Building an antibody against a bacterial iron-sulfur protein

The target is a (2Fe-2S)-binding protein from bacteria, or perhaps one domain of it; proteins of this kind typically use an iron-sulfur cluster held by cysteines to carry electrons. The binder is an antibody Fv, a heavy-chain and a light-chain variable domain. The structures and outcomes described here were computed, not measured, and may be mistaken.

Target sequence: MFKVKFSNTGDTAEVEEGSEMIDATRDKGWPIAYGCEDGMCGTCIVKVNEGMENLPEMSEQESQTLEVMGMNDGQHRLACQCKVNGDVTIEGM

Starting binder, heavy chain then light chain: VH: EVQLQESGPGLVKPSQSLSLTCTVTGYSPSPLYALNWLRQLPGNKLEWMGYISFIGVINYNPSLKRRISITRDTSKNQFFLQLNSVTTEDTATYYCARKELDDGVLKEYWGQGTSVTVSS VL: DIQMTQTTSSLSASLGDRVTISCRASQDISKRVNWYQQKPDGTVKLLIYYASRLQSGVPSRFSGSGSGTDYSLTISNLDQDDIATYFCQQTYGLPYTFGGGTKLEIK

Predicted structure:
């Protein structure tokens, strides 16, 4: 079990390895907006405060979307594109 | 088709500021884009200077951070470069470019470039 | 900063040839490489993004490949219109950085 922490409120979700971040955040009712869920629209953007290494490598689509948003800074991910493979702390925008 | 055009003075004196305008024309359906400034220094050296994204996020090349400012006027479809305290090392061809995503497909458009000489 | 190295600064080839231009990154950049063509008049066009994706309107005789630190641009059936300087760029991390360019000439 791994911990997803929502730094905005300090709330946490416990998930199994490989769980989708979108499912964890929705089950907890955290205020993260989801749109396309394909990594094309950028509405699910989060800042990763800790545990970036516990998220999968960005796909082509996610990286291009973050680039045009100006968020290709090593600190942001699209939550809909993330599987949780370790503890992580995220911040909603 | 999207087109970009740089404009501004071609000659600037050392210690002054360089100001350039990029005018974006043509239709693009994509709301997702970033507007970039780049330059080509002597010896074919291309340098990314910075961008402003469609949501207003700005990032600068750290080598220029204290001297550079990028701004935009969305009502005129223009964005601007200001480079302060120029030296002869800032002599270059300056380009603006728009990178956009259209239904997940990346497209990138460049202006034709404008030559700027920094000289007494 | 991530360094991009194009060790060949100039390349001569004949019409109809197949040429390959190489680019090496100072670290793994996960295919976040663009290739640009700069014509003699100074105009610049994106050819390839994400290491191997063709930009819309680019002829299929251009192709890109590579992974990790090593990337290449291949031009097949070389045409007079391909006289240009070719640059790689990494978009993995800020600041974005370019290779030094490879000038292609037709002999």
């Amino acid at each position: 079990m791994f911990k997803v922490k929502f730094s905005n409120t300090g709330d946490t979700a416990e998930v199994e390895e490989g769980s989708e971040m979108i499912d964890a955040t929705r089950d907890k009712g955290w205020p993260i907006a989801y749109g396309c869920e394909d990594g094309m629209c950028g509405t699910c953007i989060v800042k990763v405060n800790e545990g970036m290494e516990n998220l999968p490598e960005m796909s082509e689509q996610e990286s291009q979307t973050l680039e045009v948003m100006g968020m290709n800074d090593g600190q942001h991910r699209l939550a809909c594109q993330c599987k949780v493979n370790g503890d992580v702390t995220i911040e909603g925008m | 088709e999207v087109q970009l055009q740089e404009s501004g003075p071609g000659l600037v004196k050392p210690s002054q500021s360089l100001s350039l305008t990029c005018t974006v024309t043509g239709y693009s359906p994509s709301p997702l884009y970033a507007l970039n400034w780049l330059r080509q220094l002597p010896g074919n050296k291309l340098e990314w200077m910075g961008y402003i994204s469609f949501i207003g996020v700005i990032n600068y090349n750290p080598s220029l951070k204290r001297r550079i400012s990028i701004t935009r006027d969305t009502s005129k479809n223009q964005f601007f470069l200001q480079l302060n305290s120029v030296t002869t090392e800032d002599t270059a061809t300056y380009y603006c470019a728009r990178k956009e995503l259209d239904d997940g497909v990346l497209k990138e458009y460049w202006g034709q470039g404008t030559s700027v000489t920094v000289s007494s | 900063d991530i360094q991009m190295t194009q060790t060949t600064s100039s390349l001569s080839a004949s019409l109809g040839d197949r040429v390959t231009i190489s680019c090496r990154a100072s670290q793994d950049i996960s295919k976040r490489v663009n290739w640009y063509q700069q014509k003699p008049d100074g105009t610049v066009k994106l050819l390839i993004y994400y290491a191997s994706r063709l930009q819309s309107g680019v002829p299929s005789r251009f192709s890109g490949s590579g992974s990790g630190t090593d990337y290449s641009l291949t031009i097949s059936n070389l045409d007079q219109d391909d006289i240009a300087t070719y640059f790689c760029q990494q978009t993995y991390g800020l600041p974005y950085t370019f290779g030094g360019g490879t000038k292609l000439e037709i002999k």

Residues are numbered sequentially along each chain as shown. The starting antibody was modelled on a helix and the loop after it. The helix offers acidic Glu60 and Glu67, polar Gln64 and Thr65, and oily Val68 and Met69; the loop offers Gly70, Met71 and Asn72. The heavy chain covered mostly the oily end and the loop, while the light chain reached Glu60, Glu67 and Asn72. Each step edited the best design so far, called the baseline.

1. The predicted affinity of the variant with heavy-chain L106F, light-chain R32W and light-chain Y50N, set against the baseline, came out far behind. Light-chain Arg32 had rested against the target's Met58 and light-chain Tyr50 against its Glu60, while heavy-chain Leu106 only grazed Gln64. The variant's modelled position was too uncertain to show what replaced these contacts. Asparagine is smaller than tyrosine and lacks its ring, which may have cost cover over Glu60, but the three edits cannot be separated. The baseline stayed.

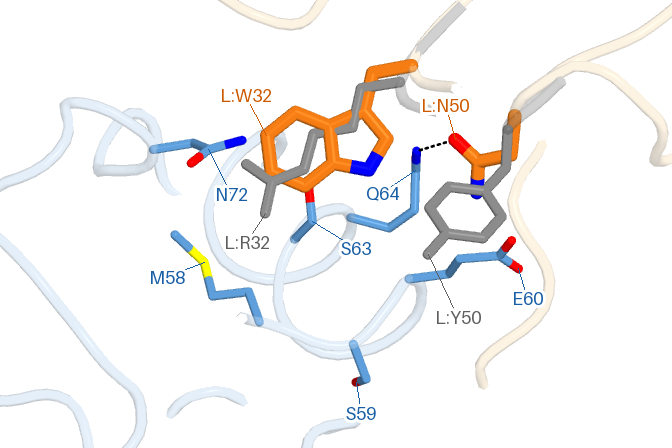
Light-chain Y50N and R32W near the target's Met58, Glu60 and Ser63, with old side chains in gray, new ones in orange and target residues in blue. Dashes in these pictures mark polar contacts in a single prediction; the discussion ignores those that don't recur across predictions.

2. The grip of the variant with heavy-chain S53L and V57N on the target was predicted to loosen badly. Heavy-chain Ser53 had hydrogen-bonded to the backbone of the target's Met69 and sat against that residue; heavy-chain Val57 had lain on Gly70 and Met71. No new contacts could be read reliably. Leucine cannot make serine's side-chain hydrogen bond, and asparagine is a poorer match for oily Met71, so both edits plausibly hurt. Neither was kept.

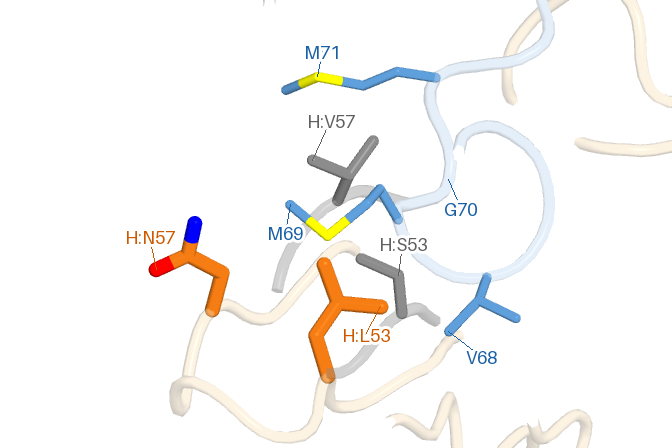
Heavy-chain S53L and V57N beside the target's Met69, Gly70 and Met71.

3. With heavy-chain A34S and light-chain S30Y in place, the complex was predicted to be about as stable as before. Heavy-chain Ala34 had sat against the target's Val68, and Ser34 made only light contact there. Light-chain Ser30 had hydrogen-bonded to Glu57, and Tyr30 merely brushed it. Both changes weakened local contacts without a clear penalty, which suggests that neither contact mattered much. With no gain, the baseline was left alone.

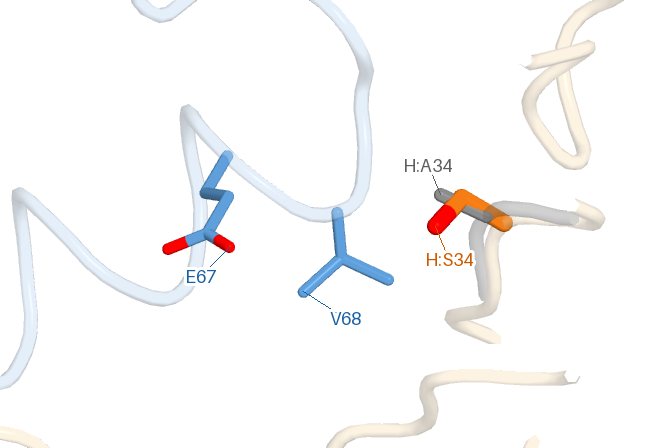
Heavy-chain A34S beside the target's Glu67 and Val68.

4. The binder with heavy-chain A34S and light-chain R32H was predicted to roughly match the baseline. Ser34 again touched the target's Val68 only lightly. Light-chain Arg32 had rested on Met58; His32 turned to Ser63 instead, with a hydrogen bond and close contact. Elsewhere, heavy-chain Tyr51 lost its hydrogen bond to the backbone of Gly70, and light-chain Thr91 lost its backbone hydrogen bond to Asn72. The new polar contact probably offset those losses. The baseline did not change.

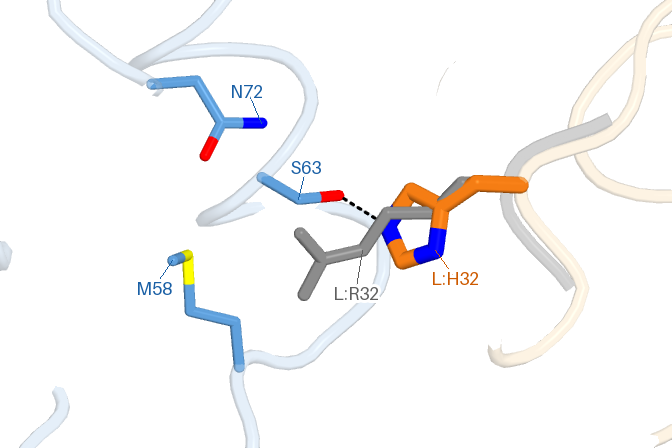
Light-chain R32H near the target's Met58, Ser63 and Asn72.

5. The predicted affinity of the variant with heavy-chain F54V and V57L, set against the baseline, came out behind. Heavy-chain Phe54 had covered the target's Val68 and Met69, and heavy-chain Val57 had covered Gly70 and Met71. Both replacements are still oily, so lost oiliness does not account for the result, and the variant's position was too unsure to supply another reason. The edits were dropped.

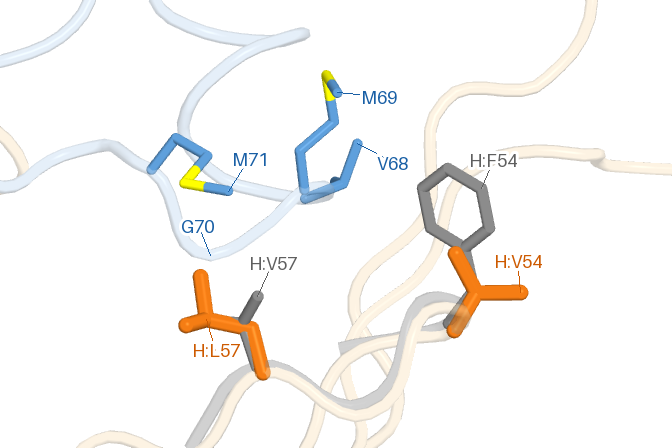
Heavy-chain V57L and F54V near the target's Val68, Met69, Gly70 and Met71, with the variant laid onto the earlier design's pose.

6. The grip of the variant with heavy-chain Y51K, S53Y and L106F on the target was predicted to loosen severely. Heavy-chain Tyr51 had hydrogen-bonded to the backbone of the target's Gly70 and lain against it, Ser53 had made its paired contacts with Met69, and Leu106 had touched Gln64 lightly. The new contacts could not be resolved. Tyrosine is much bulkier than serine, so crowding at position 53 is a reasonable suspicion, though not an isolated cause. The baseline carried on.

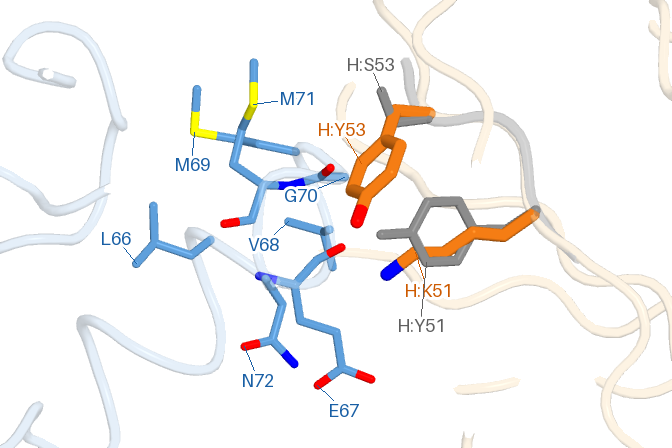
Heavy-chain S53Y and Y51K near the target's Glu67, Met69, Gly70 and Asn72, with the variant laid onto the earlier design's pose.

7. With heavy-chain Y33K, heavy-chain S53Y and light-chain Y92I in place, the complex was predicted to be far less stable. Heavy-chain Tyr33 had only skimmed the target's Val68, and light-chain Tyr92 had only skimmed Asn72. Heavy-chain Ser53 had the most to lose, with its hydrogen bond to the backbone of Met69. The model gave no dependable view of the replacements, but a bulky tyrosine at 53 may again have fitted poorly. None of the edits was adopted.

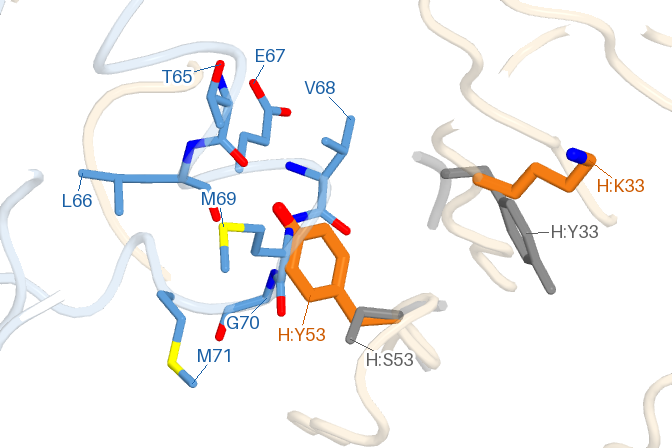
Heavy-chain S53Y and Y33K near the target's Glu67, Val68, Met69 and Gly70, with the variant laid onto the earlier design's pose.

8. The binder with heavy-chain Y51K and light-chain R32S was predicted to outbind the baseline. Tyr51 gave up its contacts with the target's Gly70, while Lys51 hydrogen-bonded to the backbone of Glu67 and to Asn72. Light-chain Arg32 left Met58, and Ser32 made only slight contact with Ser63. Light-chain Tyr96 also gained a hydrogen bond to Glu67. These added polar contacts probably outweighed what was lost, though the two edits were not tested apart. Both joined the baseline.

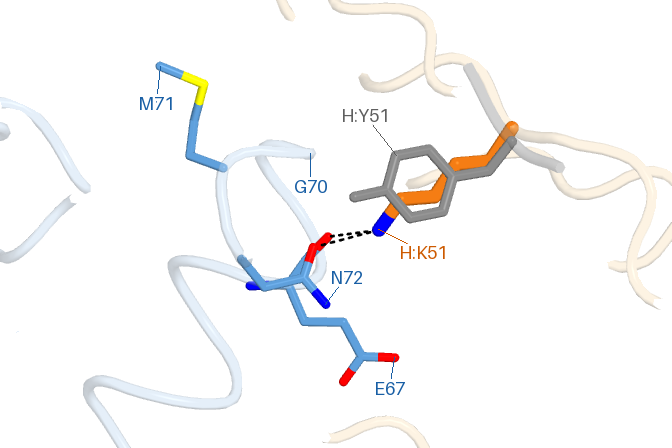
Heavy-chain Y51K near the target's Glu67, Gly70, Met71 and Asn72.

9. The predicted affinity of the variant with heavy-chain K51T, F54D and V57M, set against the baseline, came out ahead. Lys51 lost its hydrogen bonds, and Thr51 settled against the target's Gly70. Phe54 had covered Val68 and Met69, whereas Asp54 had no lasting contact. Met57 moved from Gly70 and Met71 to Ile45 and Met93, and heavy-chain Leu32 gained contact with Thr65 and Val68. Methionine's longer oily side chain probably suited its oily new neighbors, enough to help offset losses that included heavy-chain Ser53's hydrogen bond to Met69. All three edits were carried forward together.

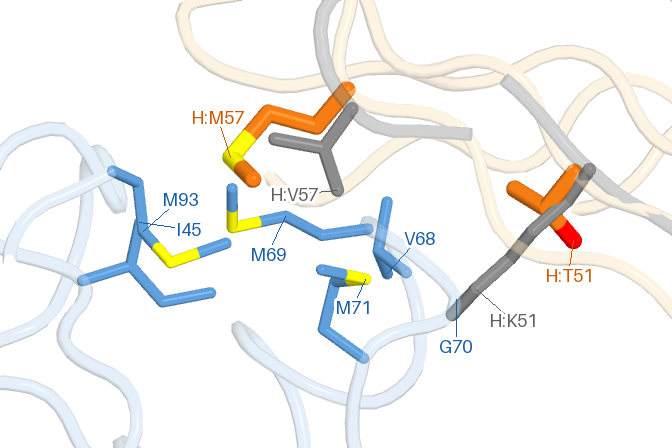
Heavy-chain V57M and K51T near the target's Ile45, Gly70, Met71 and Met93, with the old binder laid onto the new pose.

10. The grip of the variant with light-chain Y49F and R53V on the target was predicted to loosen greatly. Phe49 still lay against the target's Gln64, as Tyr49 had. Arg53 had formed a salt bridge with Glu60; Val53 kept contact but had no charge to offer. Heavy-chain Thr51, Ser53 and Ile55 also lost their contacts with Gly70 and Met69, despite new ones from Lys99 and Leu106. Losing the positive charge opposite Glu60 was a likely cost. The baseline remained.

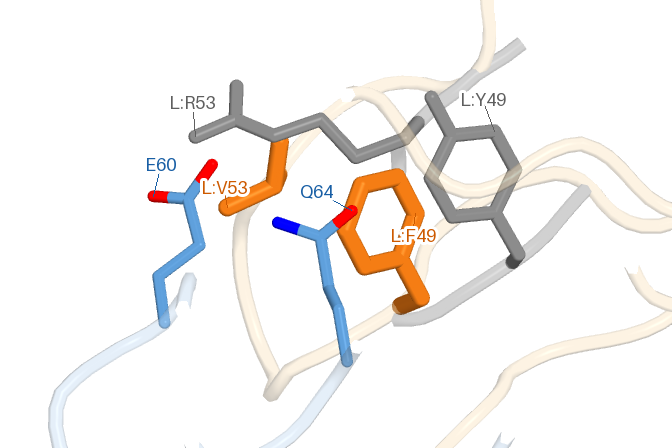
Light-chain Y49F and R53V beside the target's Glu60 and Gln64.

11. With light-chain T91N and Y96K in place, the complex was predicted to be less stable. Thr91 had hydrogen-bonded to the target's Glu67 and, through its own backbone, to Asn72; Asn91 kept only faint contacts. Tyr96 had lain across Gly70 and Asn72 while hydrogen-bonding to their backbones, and Lys96 just brushed Gly70. Lysine has no aromatic ring to cover that loop, which may explain part of the loss. Both edits were set aside.

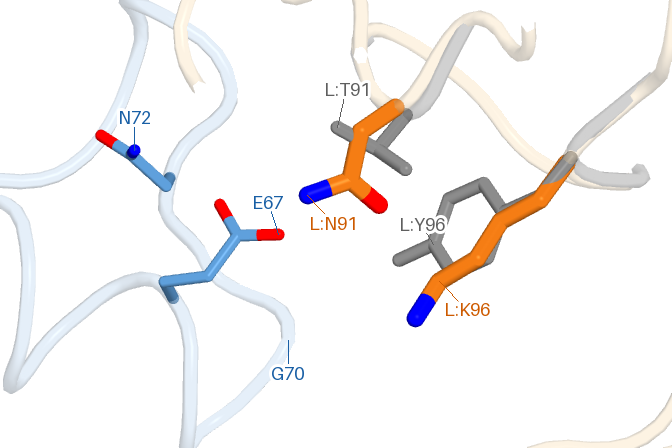
Light-chain Y96K and T91N near the target's Glu67, Gly70 and Asn72, with the old binder laid onto the new pose.

12. The binder with light-chain Y92S and Y96R was predicted to underperform the baseline. Position 92 changed little, with slight contact to the target's Asn72, Asp73 and Gly74 before and after. Tyr96 lost its broad contact with Gly70 and Asn72, and Arg96 kept only a hydrogen bond to the backbone of Asn72. The missing aromatic ring is again a plausible reason. Heavy-chain Thr51, Ile55 and Asn59 lost loop contacts too. The baseline was retained.

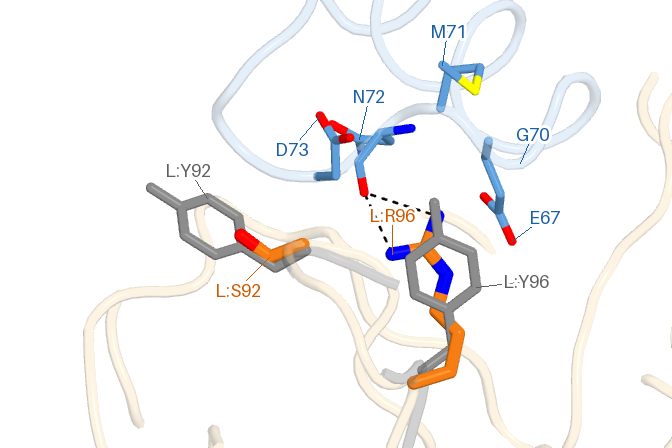
Light-chain Y96R and Y92S near the target's Gly70, Asn72 and Asp73.

13. The predicted affinity of the variant with heavy-chain P29N and T51Y, set against the baseline, came out far behind. Position 29 had no lasting contact with either residue. Thr51 had simply rested on the target's Gly70, while Tyr51 hydrogen-bonded to the backbones of Met69 and Gly70 and covered both. Yet heavy-chain Ser53 and Ile55 lost Met69, and Met57 lost Met93. The larger tyrosine may have displaced those neighbors. The edits went no further.

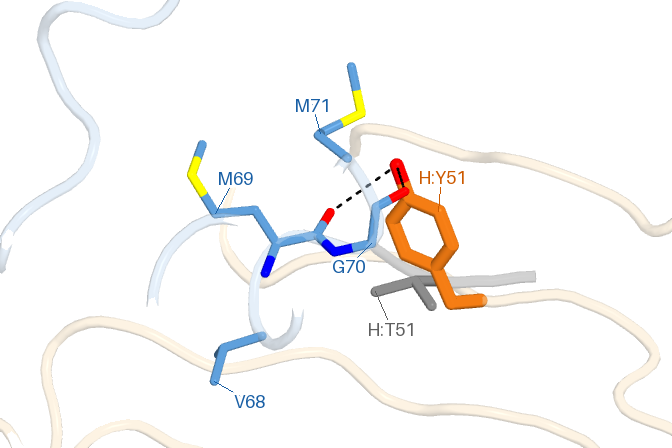
Heavy-chain T51Y near the target's Met69, Gly70 and Met71.

14. The grip of the variant with heavy-chain L32E and S53D on the target was predicted to loosen drastically. Leu32 had lain against the target's Thr65 and Val68; Glu32 sat by Cys41 instead. Ser53 had rested on Met69, which Asp53 met only weakly. Both edits put negative charge where the target offers oily residues and has an acidic one, Glu67, nearby, a likely mismatch. New contacts elsewhere did not rescue the prediction, and the baseline stood.

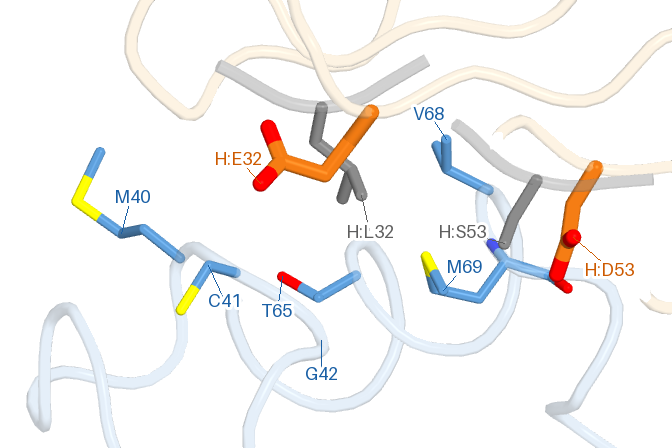
Heavy-chain L32E and S53D near the target's Cys41, Thr65, Val68 and Met69.

15. With heavy-chain L101S and light-chain S32Y in place, the complex was predicted to be more stable. Leu101 had covered the target's Gln64, Thr65 and Val68, while Ser101 hydrogen-bonded to Gln64. Light-chain Tyr32 made only glancing contacts, as Ser32 had. Heavy-chain Gly104 and light-chain Tyr92 gained backbone hydrogen bonds to Gln64 and Asn72, though light-chain Asn34 lost one to Glu67. A small polar serine probably suited polar Gln64, but the edits came as a pair. Both entered the baseline.

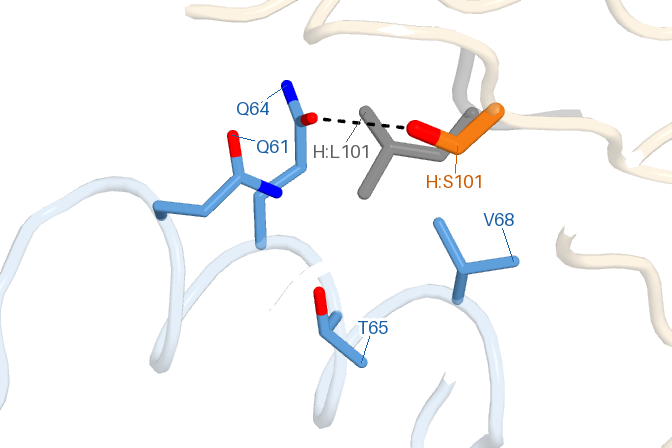
Heavy-chain L101S near the target's Gln61, Gln64, Thr65 and Val68.

16. The binder with heavy-chain I55A and E108G was predicted to underperform the baseline by a wide margin. Ile55 had sat against the target's Met69, and Ala55 had no lasting contact. Position 108 had none before or after. The whole antibody shifted, and heavy-chain Thr51, Ser53 and Met57 lost contacts with Gly70, Met69 and Ile45. Alanine is probably too small to fill isoleucine's place. The baseline was unchanged.

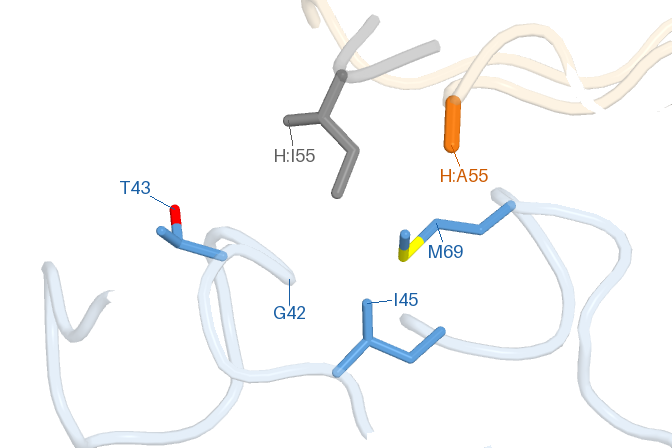
Heavy-chain I55A near the target's Gly42, Thr43, Ile45 and Met69.

17. The predicted affinity of the variant with heavy-chain L32F and V105I, set against the baseline, came out far behind. Phe32 kept Leu32's contacts with the target's Thr65, Val68 and Met69 and added Cys41. Ile105, like Val105, only grazed Gln64. But heavy-chain Ser53 lost Met69, Ser101 lost its hydrogen bond to Gln64, and light-chain Tyr92 lost its bond to Asn72. The bulkier phenylalanine may have disturbed the fit around it. Neither edit was taken up.

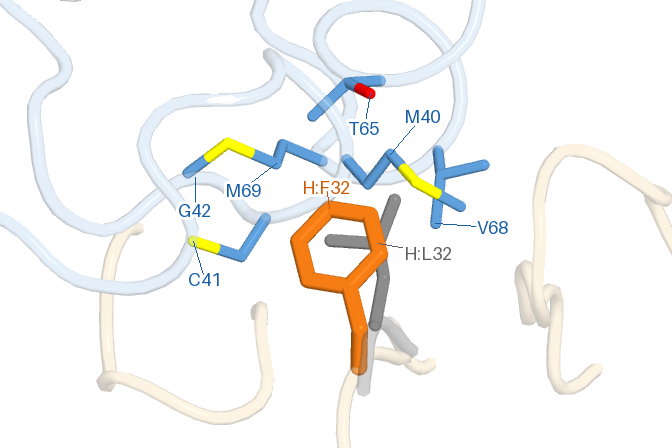
Heavy-chain L32F near the target's Cys41, Thr65, Val68 and Met69.

18. The grip of the variant with heavy-chain N59Y and V105N on the target was predicted to loosen sharply. Asn59 had hydrogen-bonded to the backbone of the target's Gly70 and rested on Met71, while Val105 had touched Gln64 only slightly. The replacements' contacts could not be determined with any confidence. Tyrosine is far larger than asparagine and may not have fitted at position 59. The baseline held.

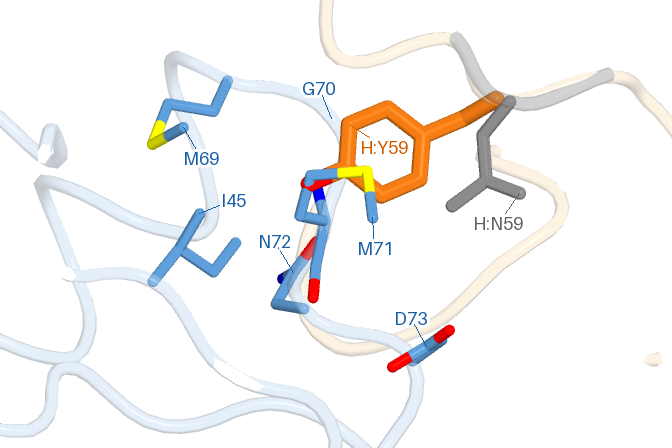
Heavy-chain N59Y near the target's Gly70, Met71 and Asn72, with the variant laid onto the earlier design's pose.

The best design overall was the one from step 15, predicted to bind far better than the starting antibody, with an interface modelled at moderate confidence. It carries heavy-chain Y51T, F54D, V57M and L101S, and light-chain R32Y.

Final binder, heavy chain then light chain: VH: EVQLQESGPGLVKPSQSLSLTCTVTGYSPSPLYALNWLRQLPGNKLEWMGTISDIGMINYNPSLKRRISITRDTSKNQFFLQLNSVTTEDTATYYCARKESDDGVLKEYWGQGTSVTVSS VL: DIQMTQTTSSLSASLGDRVTISCRASQDISKYVNWYQQKPDGTVKLLIYYASRLQSGVPSRFSGSGSGTDYSLTISNLDQDDIATYFCQQTYGLPYTFGGGTKLEIK

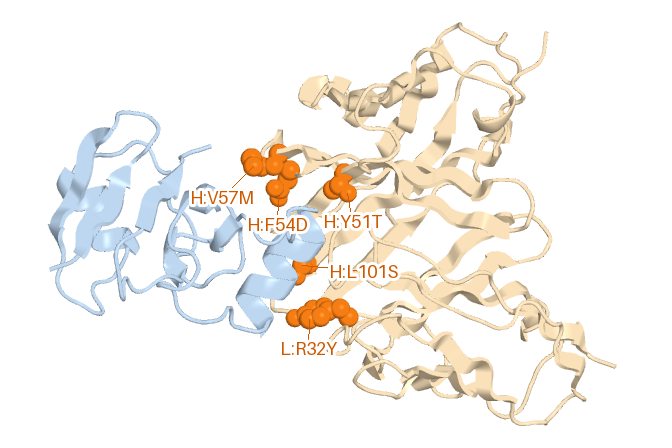
The whole final complex, with the target in pale blue, the binder in pale orange and the side chains that differ from the start as orange spheres.

What this target wants, according to the predictions, is a close-fitting heavy chain over the oily end of the helix and its loop, with a polar and aromatic light chain alongside. They favor leucine at heavy-chain 32, beside Thr65, Val68 and Met69; glutamate and phenylalanine there both came with large losses. Heavy-chain 53 favors small serine, since leucine, tyrosine and aspartate all appeared in much weaker variants. Isoleucine at 55 and asparagine at 59 also look worth keeping, for Met69 and for Gly70 and Met71.

Heavy-chain 57 favors methionine, which reaches Ile45, Met71 and Met93, over asparagine or leucine. Position 51 depends on its surroundings: lysine appeared in both a better and a much worse variant, and threonine against Gly70 was the version kept. At 101, serine facing Gln64 is favored over leucine. Heavy-chain Lys99, which pairs its positive charge with Glu67, was never edited, so its value is untested.

On the light chain, the predictions favor tyrosine at 96 over lysine or arginine, threonine at 91 for Glu67 and Asn72, and arginine at 53 to answer the charge of Glu60. Light-chain 32 and heavy-chain 34 appear more tolerant. The things to avoid are bulk at heavy-chain 53, negative charge near Val68 and Met69, and loss of the aromatic ring at light-chain 96. Every variant here combined at least two edits, so these lessons about single positions remain provisional.